Client: The only histidine in EspC, an excreted virulence factor from Pseudonocardia, sits in a loop at one end of a largely helical site. What does that site want from a minibinder?

The target sequence is: MSDLGEVRAVLAGVAEQLGSAYQQAGIARARLEDAVAVLDGLGEQHSEPLVPAELLQATEELERGLGLITGGASAVADIDARL

The starting binder, 89 residues long, is: MSSEELERRIEELRRRLRKIKEEGPGDEIHSVIIMMLESLLELLDQFRKAAEATGEDVERVFRLAENAEKIFDYYEEFLEEEEEEEEEE

Folding the sequences together gives this model.
Amino acid sequence: MSDLGEVRAVLAGVAEQLGSAYQQAGIARARLEDAVAVLDGLGEQHSEPLVPAELLQATEELERGLGLITGGASAVADIDARL
Amino acid sequence: MSSEELERRIEELRRRLRKIKEEGPGDEIHSVIIMMLESLLELLDQFRKAAEATGEDVERVFRLAENAEKIFDYYEEFLEEEEEEEEEE
């Protein structure tokens, strides 16, 4: 068994894990965004905001995190293509 | 920084979420808060898995966990304050 074949198998596993994480995170992000929009609309009925600044900051970090997962998957694919 | 510590913090947040679900008013706002917190934890767990797979960005996942904990603090206090306000005369 070649060492190159083992490296490619490891890289393929990492790419699979990143792809799965991206897909599941995308579904959860869409649900999060829907929930935030509903809370924002319901907030007109309350004396306090229902969407705190911390939640908005978290959504920004989540978008950056999704970009990093996508970038990591691309980097693994680039390395595998050059082997 | 180990994935085990992140797993422990996420599991504690799941325990807090179960308590929120069991002890809240059961109205629309409560239900949407639960959906939001569930989605936030799922995202955090997926980022933890990605960081474990790559060995990178563990610090970002810790910051996300800290933010999630603050968000839980906010809604736990919010739900308690809403109950008290409805009881005022």

Consultant: Binder helices 2 and 3 lie along the target's helices and reach the loop carrying that histidine, H46. All structures and binding effects discussed here are computed predictions, not measurements.

Client: The first candidate is L43A/L64M/Y74S/F78A. Binder L43 touches target A25, A28, R29, L32 and L62, and L64 meets target E61 and L62. Binder Y74 and F78 lie against the loop.

Consultant: The modelled interface deteriorates sharply, with no reliable placement of the binder. Trimming several large side chains probably costs packing, but no single change can be blamed.

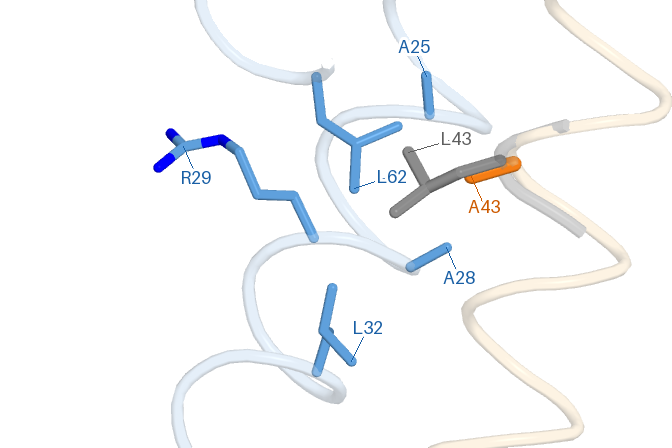
L43A overlaid on the earlier pose, with the old side chain gray, the new one orange and target A25, A28, R29, L32 and L62 blue. Throughout, dashed lines are the polar contacts of just the one model drawn; the text counts only contacts that most of the models share.

Client: What about S39V/Q46V/D57L/L64I? Besides revisiting L64, it replaces S39, against target R31 and L32; Q46, against A21, Q24 and A25; and loop residue D57, which grazes L68.

Consultant: It comes out far behind in the prediction, again without a dependable pose. Valine and isoleucine branch near the backbone and may suit these helical positions poorly.

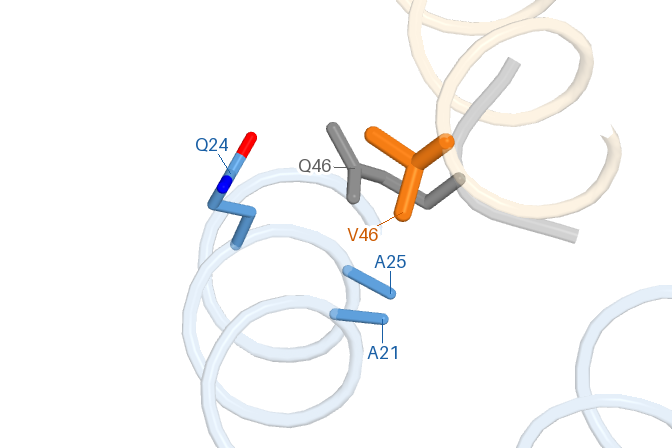
Q46V beside target A21, Q24 and A25.

Client: And M35I/L40P/A53I/K70D? On the target, M35 meets A35, L40 brushes L62, A53 touches Q17 and K70 rests on E54.

Consultant: The modelled interface deteriorates, and the binder's placement is uncertain. Proline might disturb helix 2 here, though its effect is not isolated.

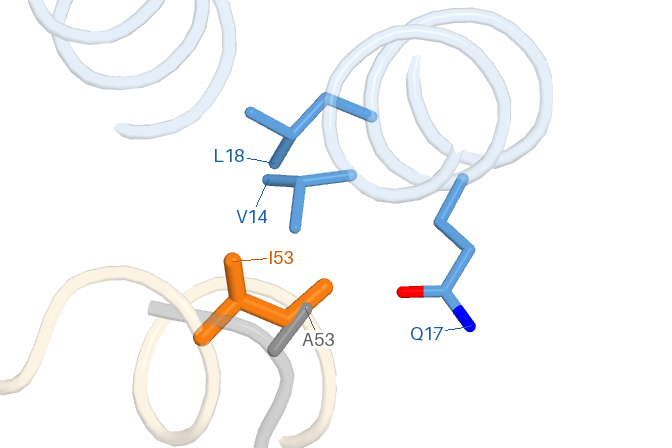
A53I near target V14, Q17 and L18.

Client: Next is L43P/A53L/L64V/F78L. Binder L43 and L64 share target L62, while A53 meets Q17 and F78 meets L50.

Consultant: The prediction is about level, so the starting design remains the incumbent. P43 keeps target A25, A28 and L62, L53 adds L18, and L78 shifts to E48. Gains may offset losses, even with a proline in the helix.

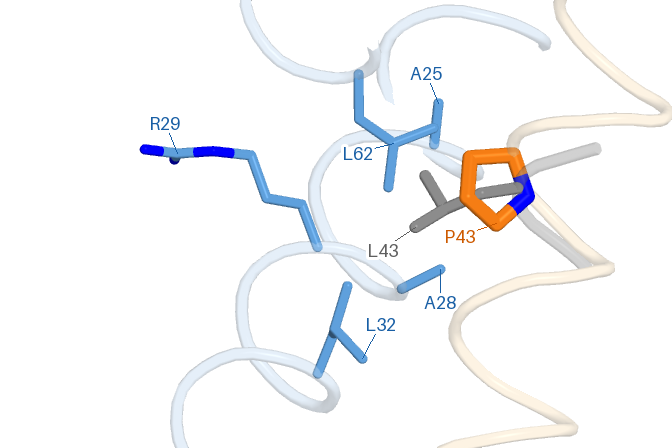
L43P among target A25, A28, R29, L32 and L62.

Client: What does L64F do alone? This helix 3 leucine lies against target E61 and L62.

Consultant: The modelled interface improves, making this the incumbent. F64 contacts target A58 and L62, although binder R63 loses its salt bridge to E61. The ring plausibly fills space beside the small alanine.

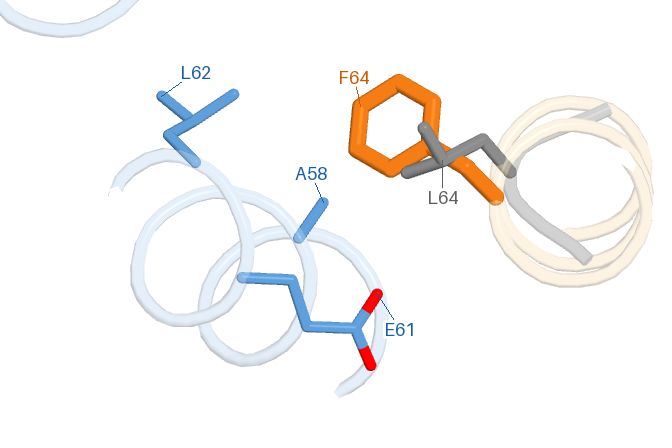
L64F with target A58, E61 and L62.

Client: How about I34V, at a helix 2 position with no persistent target contact?

Consultant: The prediction hardly moves. Valine makes no lasting contact either, which probably explains why.

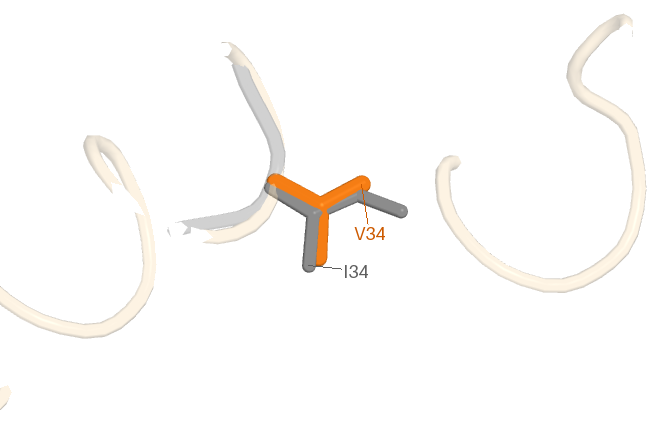
I34V, with no target residue near enough to draw.

Client: Consider S39M/A50L/A53M/N67K. S39 touches target R31 and L32, A50 meets I69, A53 meets Q17, and N67 skims E54 and Q57.

Consultant: This one falls far behind in the prediction. M39 adds target A28, L50 adds L18 and A21, and K67 lies on Q57, A58 and E61. However, binder Q46, T54 and F64 lose A25, L18 and L62 respectively, suggesting that the added bulk displaces existing packing.

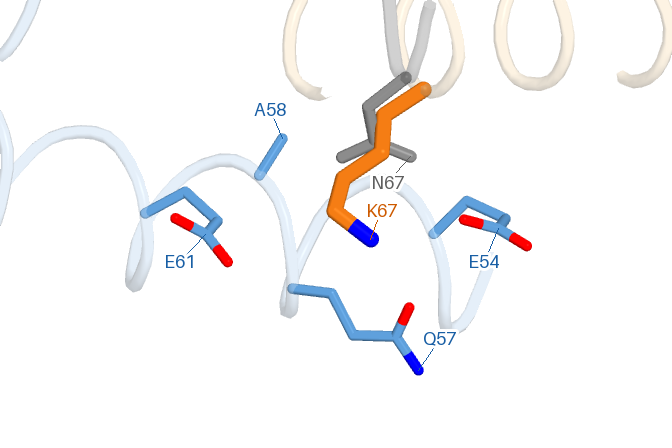
N67K beside target E54, Q57, A58 and E61.

Client: And M36T? The methionine extends from helix 2 to target L32, A35 and L55.

Consultant: It comes out ahead in the prediction and is carried forward. T36 keeps both leucines and gives up A35. A shorter, less flexible side chain may fit more easily, but the contacts alone do not explain the gain.

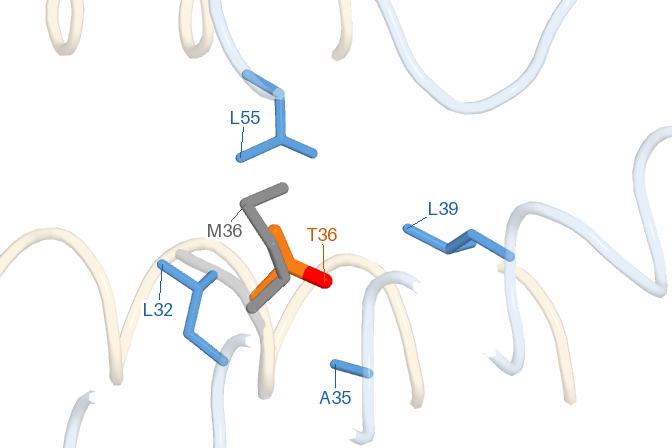
M36T among target L32, A35, L39 and L55.

Client: What about K70R, where lysine rests against target E54?

Consultant: The modelled interface holds steady. Arginine also rests on E54, presumably serving equally well as a long, positive side chain.

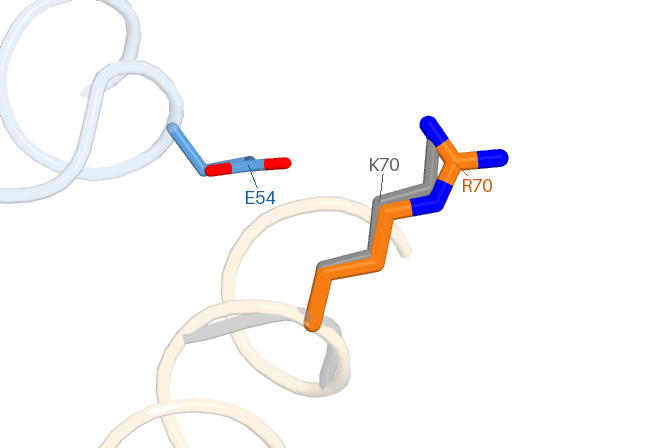
K70R next to target E54.

Client: And F78V? In the incumbent, that ring touches target H46 and L50.

Consultant: The prediction is much the same, and the incumbent stays. Valine only grazes target H46 and E48, so the ring's contacts seem dispensable.

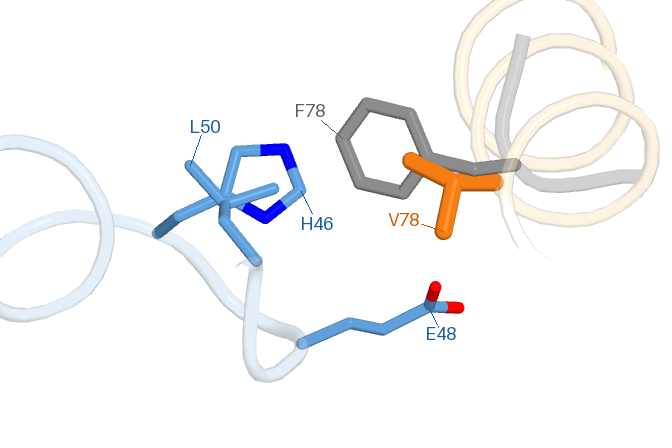
F78V near target H46, E48 and L50.

Client: How does Y75L fare? The tyrosine hydrogen-bonds to the backbone of target L50 and leans on P52 and L55.

Consultant: The modelled interface deteriorates greatly. Leucine scarcely reaches L50, and binder M35 and T36 lose target A35 and L32 respectively. Tyrosine's ring and hydroxyl probably anchor the loop in a way leucine cannot.

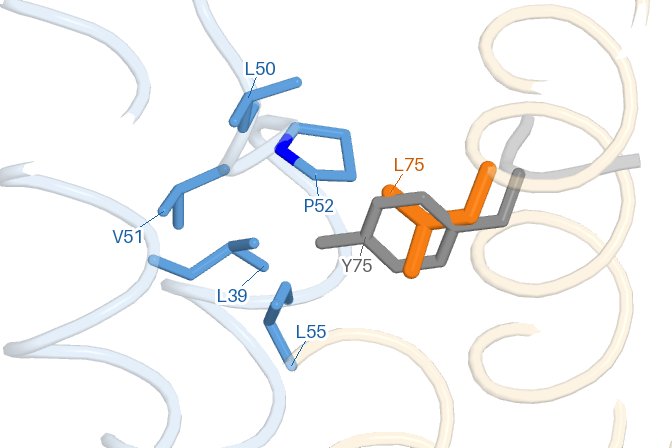
Y75L with target L39, L50, V51, P52 and L55.

Client: What of F47H? This helix 2 ring sits against target L62, G65 and I69.

Consultant: It comes out behind in the prediction. Histidine keeps those partners, adds L66 and hydrogen-bonds to the L62 backbone, but binder M35, L43 and Q46 lose contacts. That bond may not repay burying a polar ring in a greasy patch.

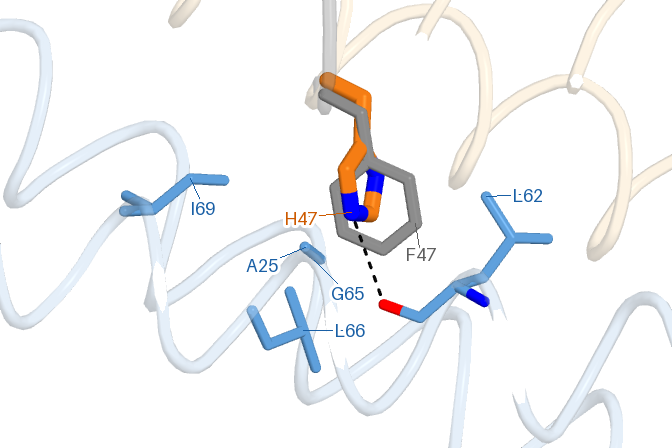
F47H against target L62, G65, L66 and I69.

Client: Next is M35I/N67A/I71V/F78V. M35 touches target A35; N67 skims E54, Q57 and A58; I71 meets E54 and L55; and F78 meets H46 and L50.

Consultant: Together they improve the modelled interface and give a new incumbent. A67 settles on target A58, V71 keeps its partners, and I35 and V78 make only glancing contact. Binder L40 gains target L32 as L43 loses it. Smaller side chains may let the helices seat better, but no one change earns the credit.

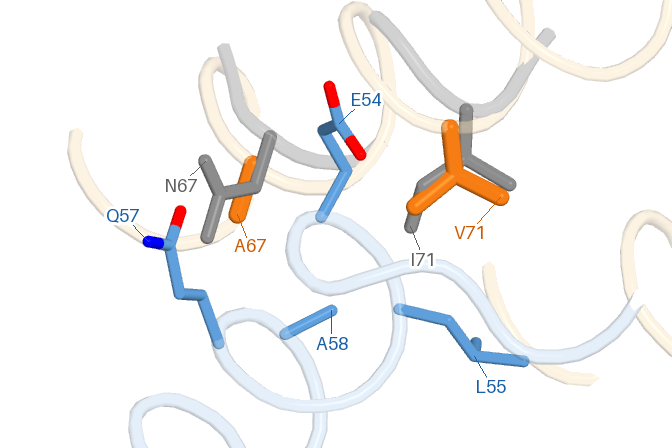
I71V and N67A beside target E54, L55, Q57 and A58.

Client: And Y74L? This tyrosine hydrogen-bonds to the backbone of target P49 and lies against both P49 and P52.

Consultant: The prediction puts it behind. Leucine touches target P52 and E54 but loses P49, probably because it lacks tyrosine's reach and hydroxyl.

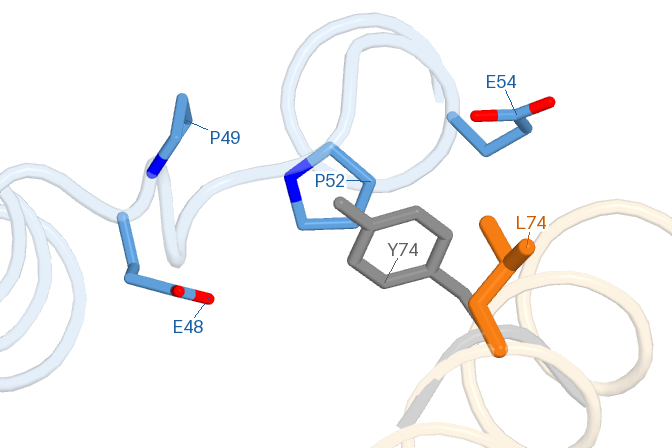
Y74L near target E48, P49, P52 and E54.

Client: What about S39A, where serine now touches target L32?

Consultant: There is little predicted difference. Alanine keeps that contact, suggesting that the hydroxyl contributes little.

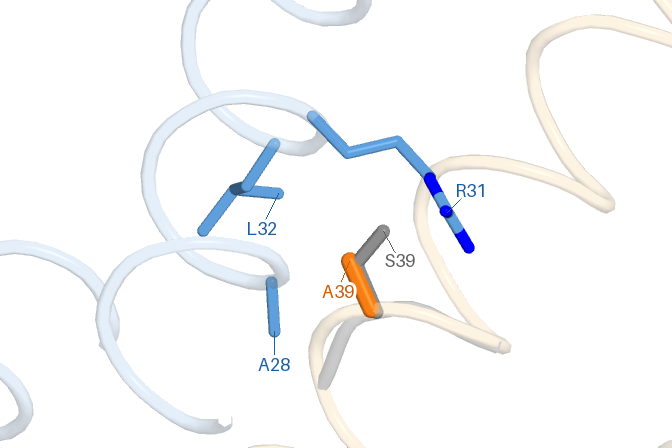
S39A beside target A28, R31 and L32.

Client: How about F64T? The ring currently spans target A58, E61 and L62.

Consultant: Here the modelled interface deteriorates. Threonine retains only L62, consistent with a space that a large nonpolar ring fills better.

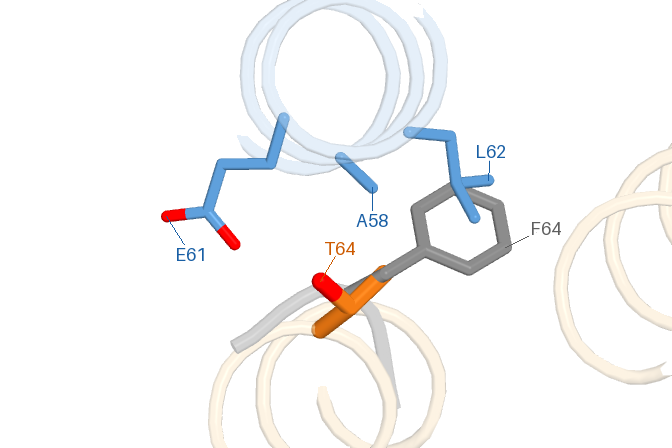
F64T with target A58, E61 and L62.

Client: And K70F, replacing the lysine against target E54?

Consultant: It lands behind the incumbent in the prediction. Phenylalanine still touches E54 but, unlike lysine or arginine, offers the acid no positive charge, which is a likely cause.

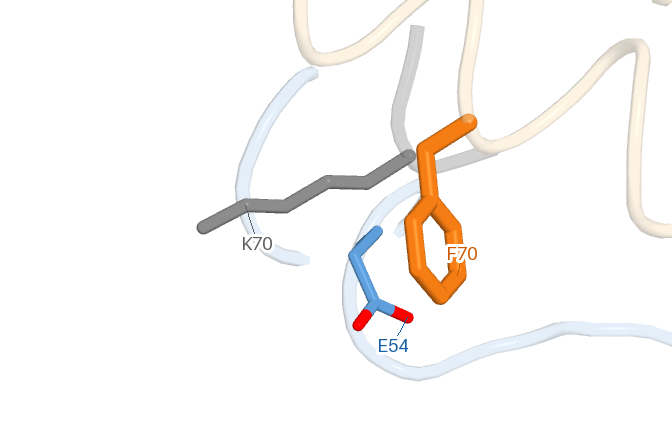
K70F next to target E54.

Client: What happens with V32A? This helix 2 valine contacts target A35, V38 and L39.

Consultant: The modelled interface is essentially unchanged, so the incumbent stands. Alanine keeps V38 and L39, while binder I35 picks up target A35, perhaps compensating.

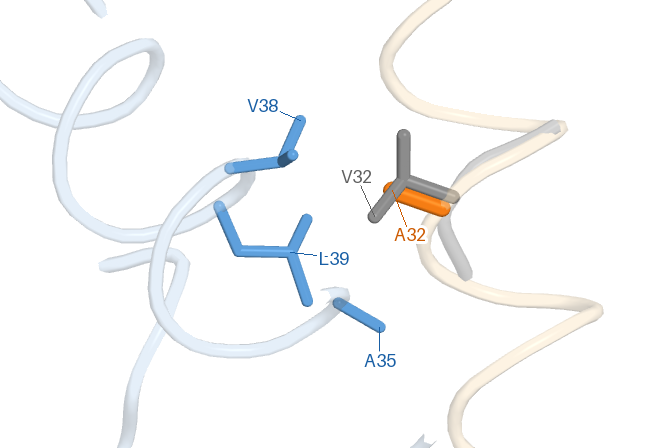
V32A among target A35, V38 and L39.

Client: Which design is best overall?

Consultant: The one carrying M35I/M36T/L64F/N67A/I71V/F78V, which comes out far ahead of the start in the prediction and has a confidently modelled interface.

Its sequence is: MSSEELERRIEELRRRLRKIKEEGPGDEIHSVIIITLESLLELLDQFRKAAEATGEDVERVFRFAEAAEKVFDYYEEVLEEEEEEEEEE

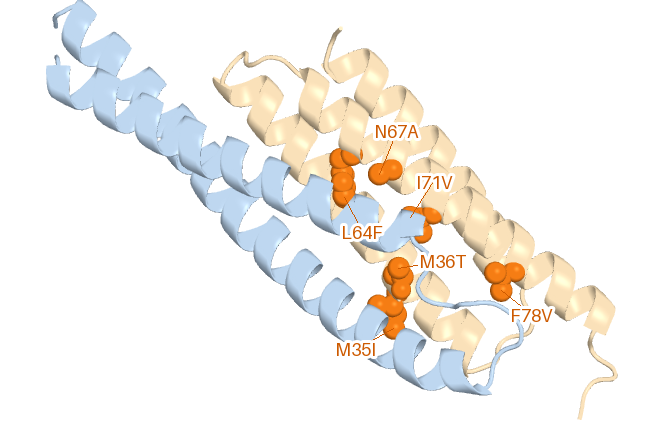
The whole final complex, with the target pale blue, the binder pale orange and side chains that differ from the start as orange spheres.

Client: So what does this target want from a binder?

Consultant: The predictions favor nonpolar rings at binder positions 47 and 64, around target L62, and tyrosines at 74 and 75 that hydrogen-bond to the target loop's backbone. They prefer lysine or arginine at 70, beside target E54.

Around those anchors, they favor compact side chains: threonine at binder 36, serine or alanine at 39 and, on the evidence of a combined change, A67 and V71. Positions 32 and 78 tolerate smaller residues.

They argue against leucine in place of either tyrosine, histidine at 47, threonine at 64, phenylalanine at 70, and adding bulk at several interface positions at once.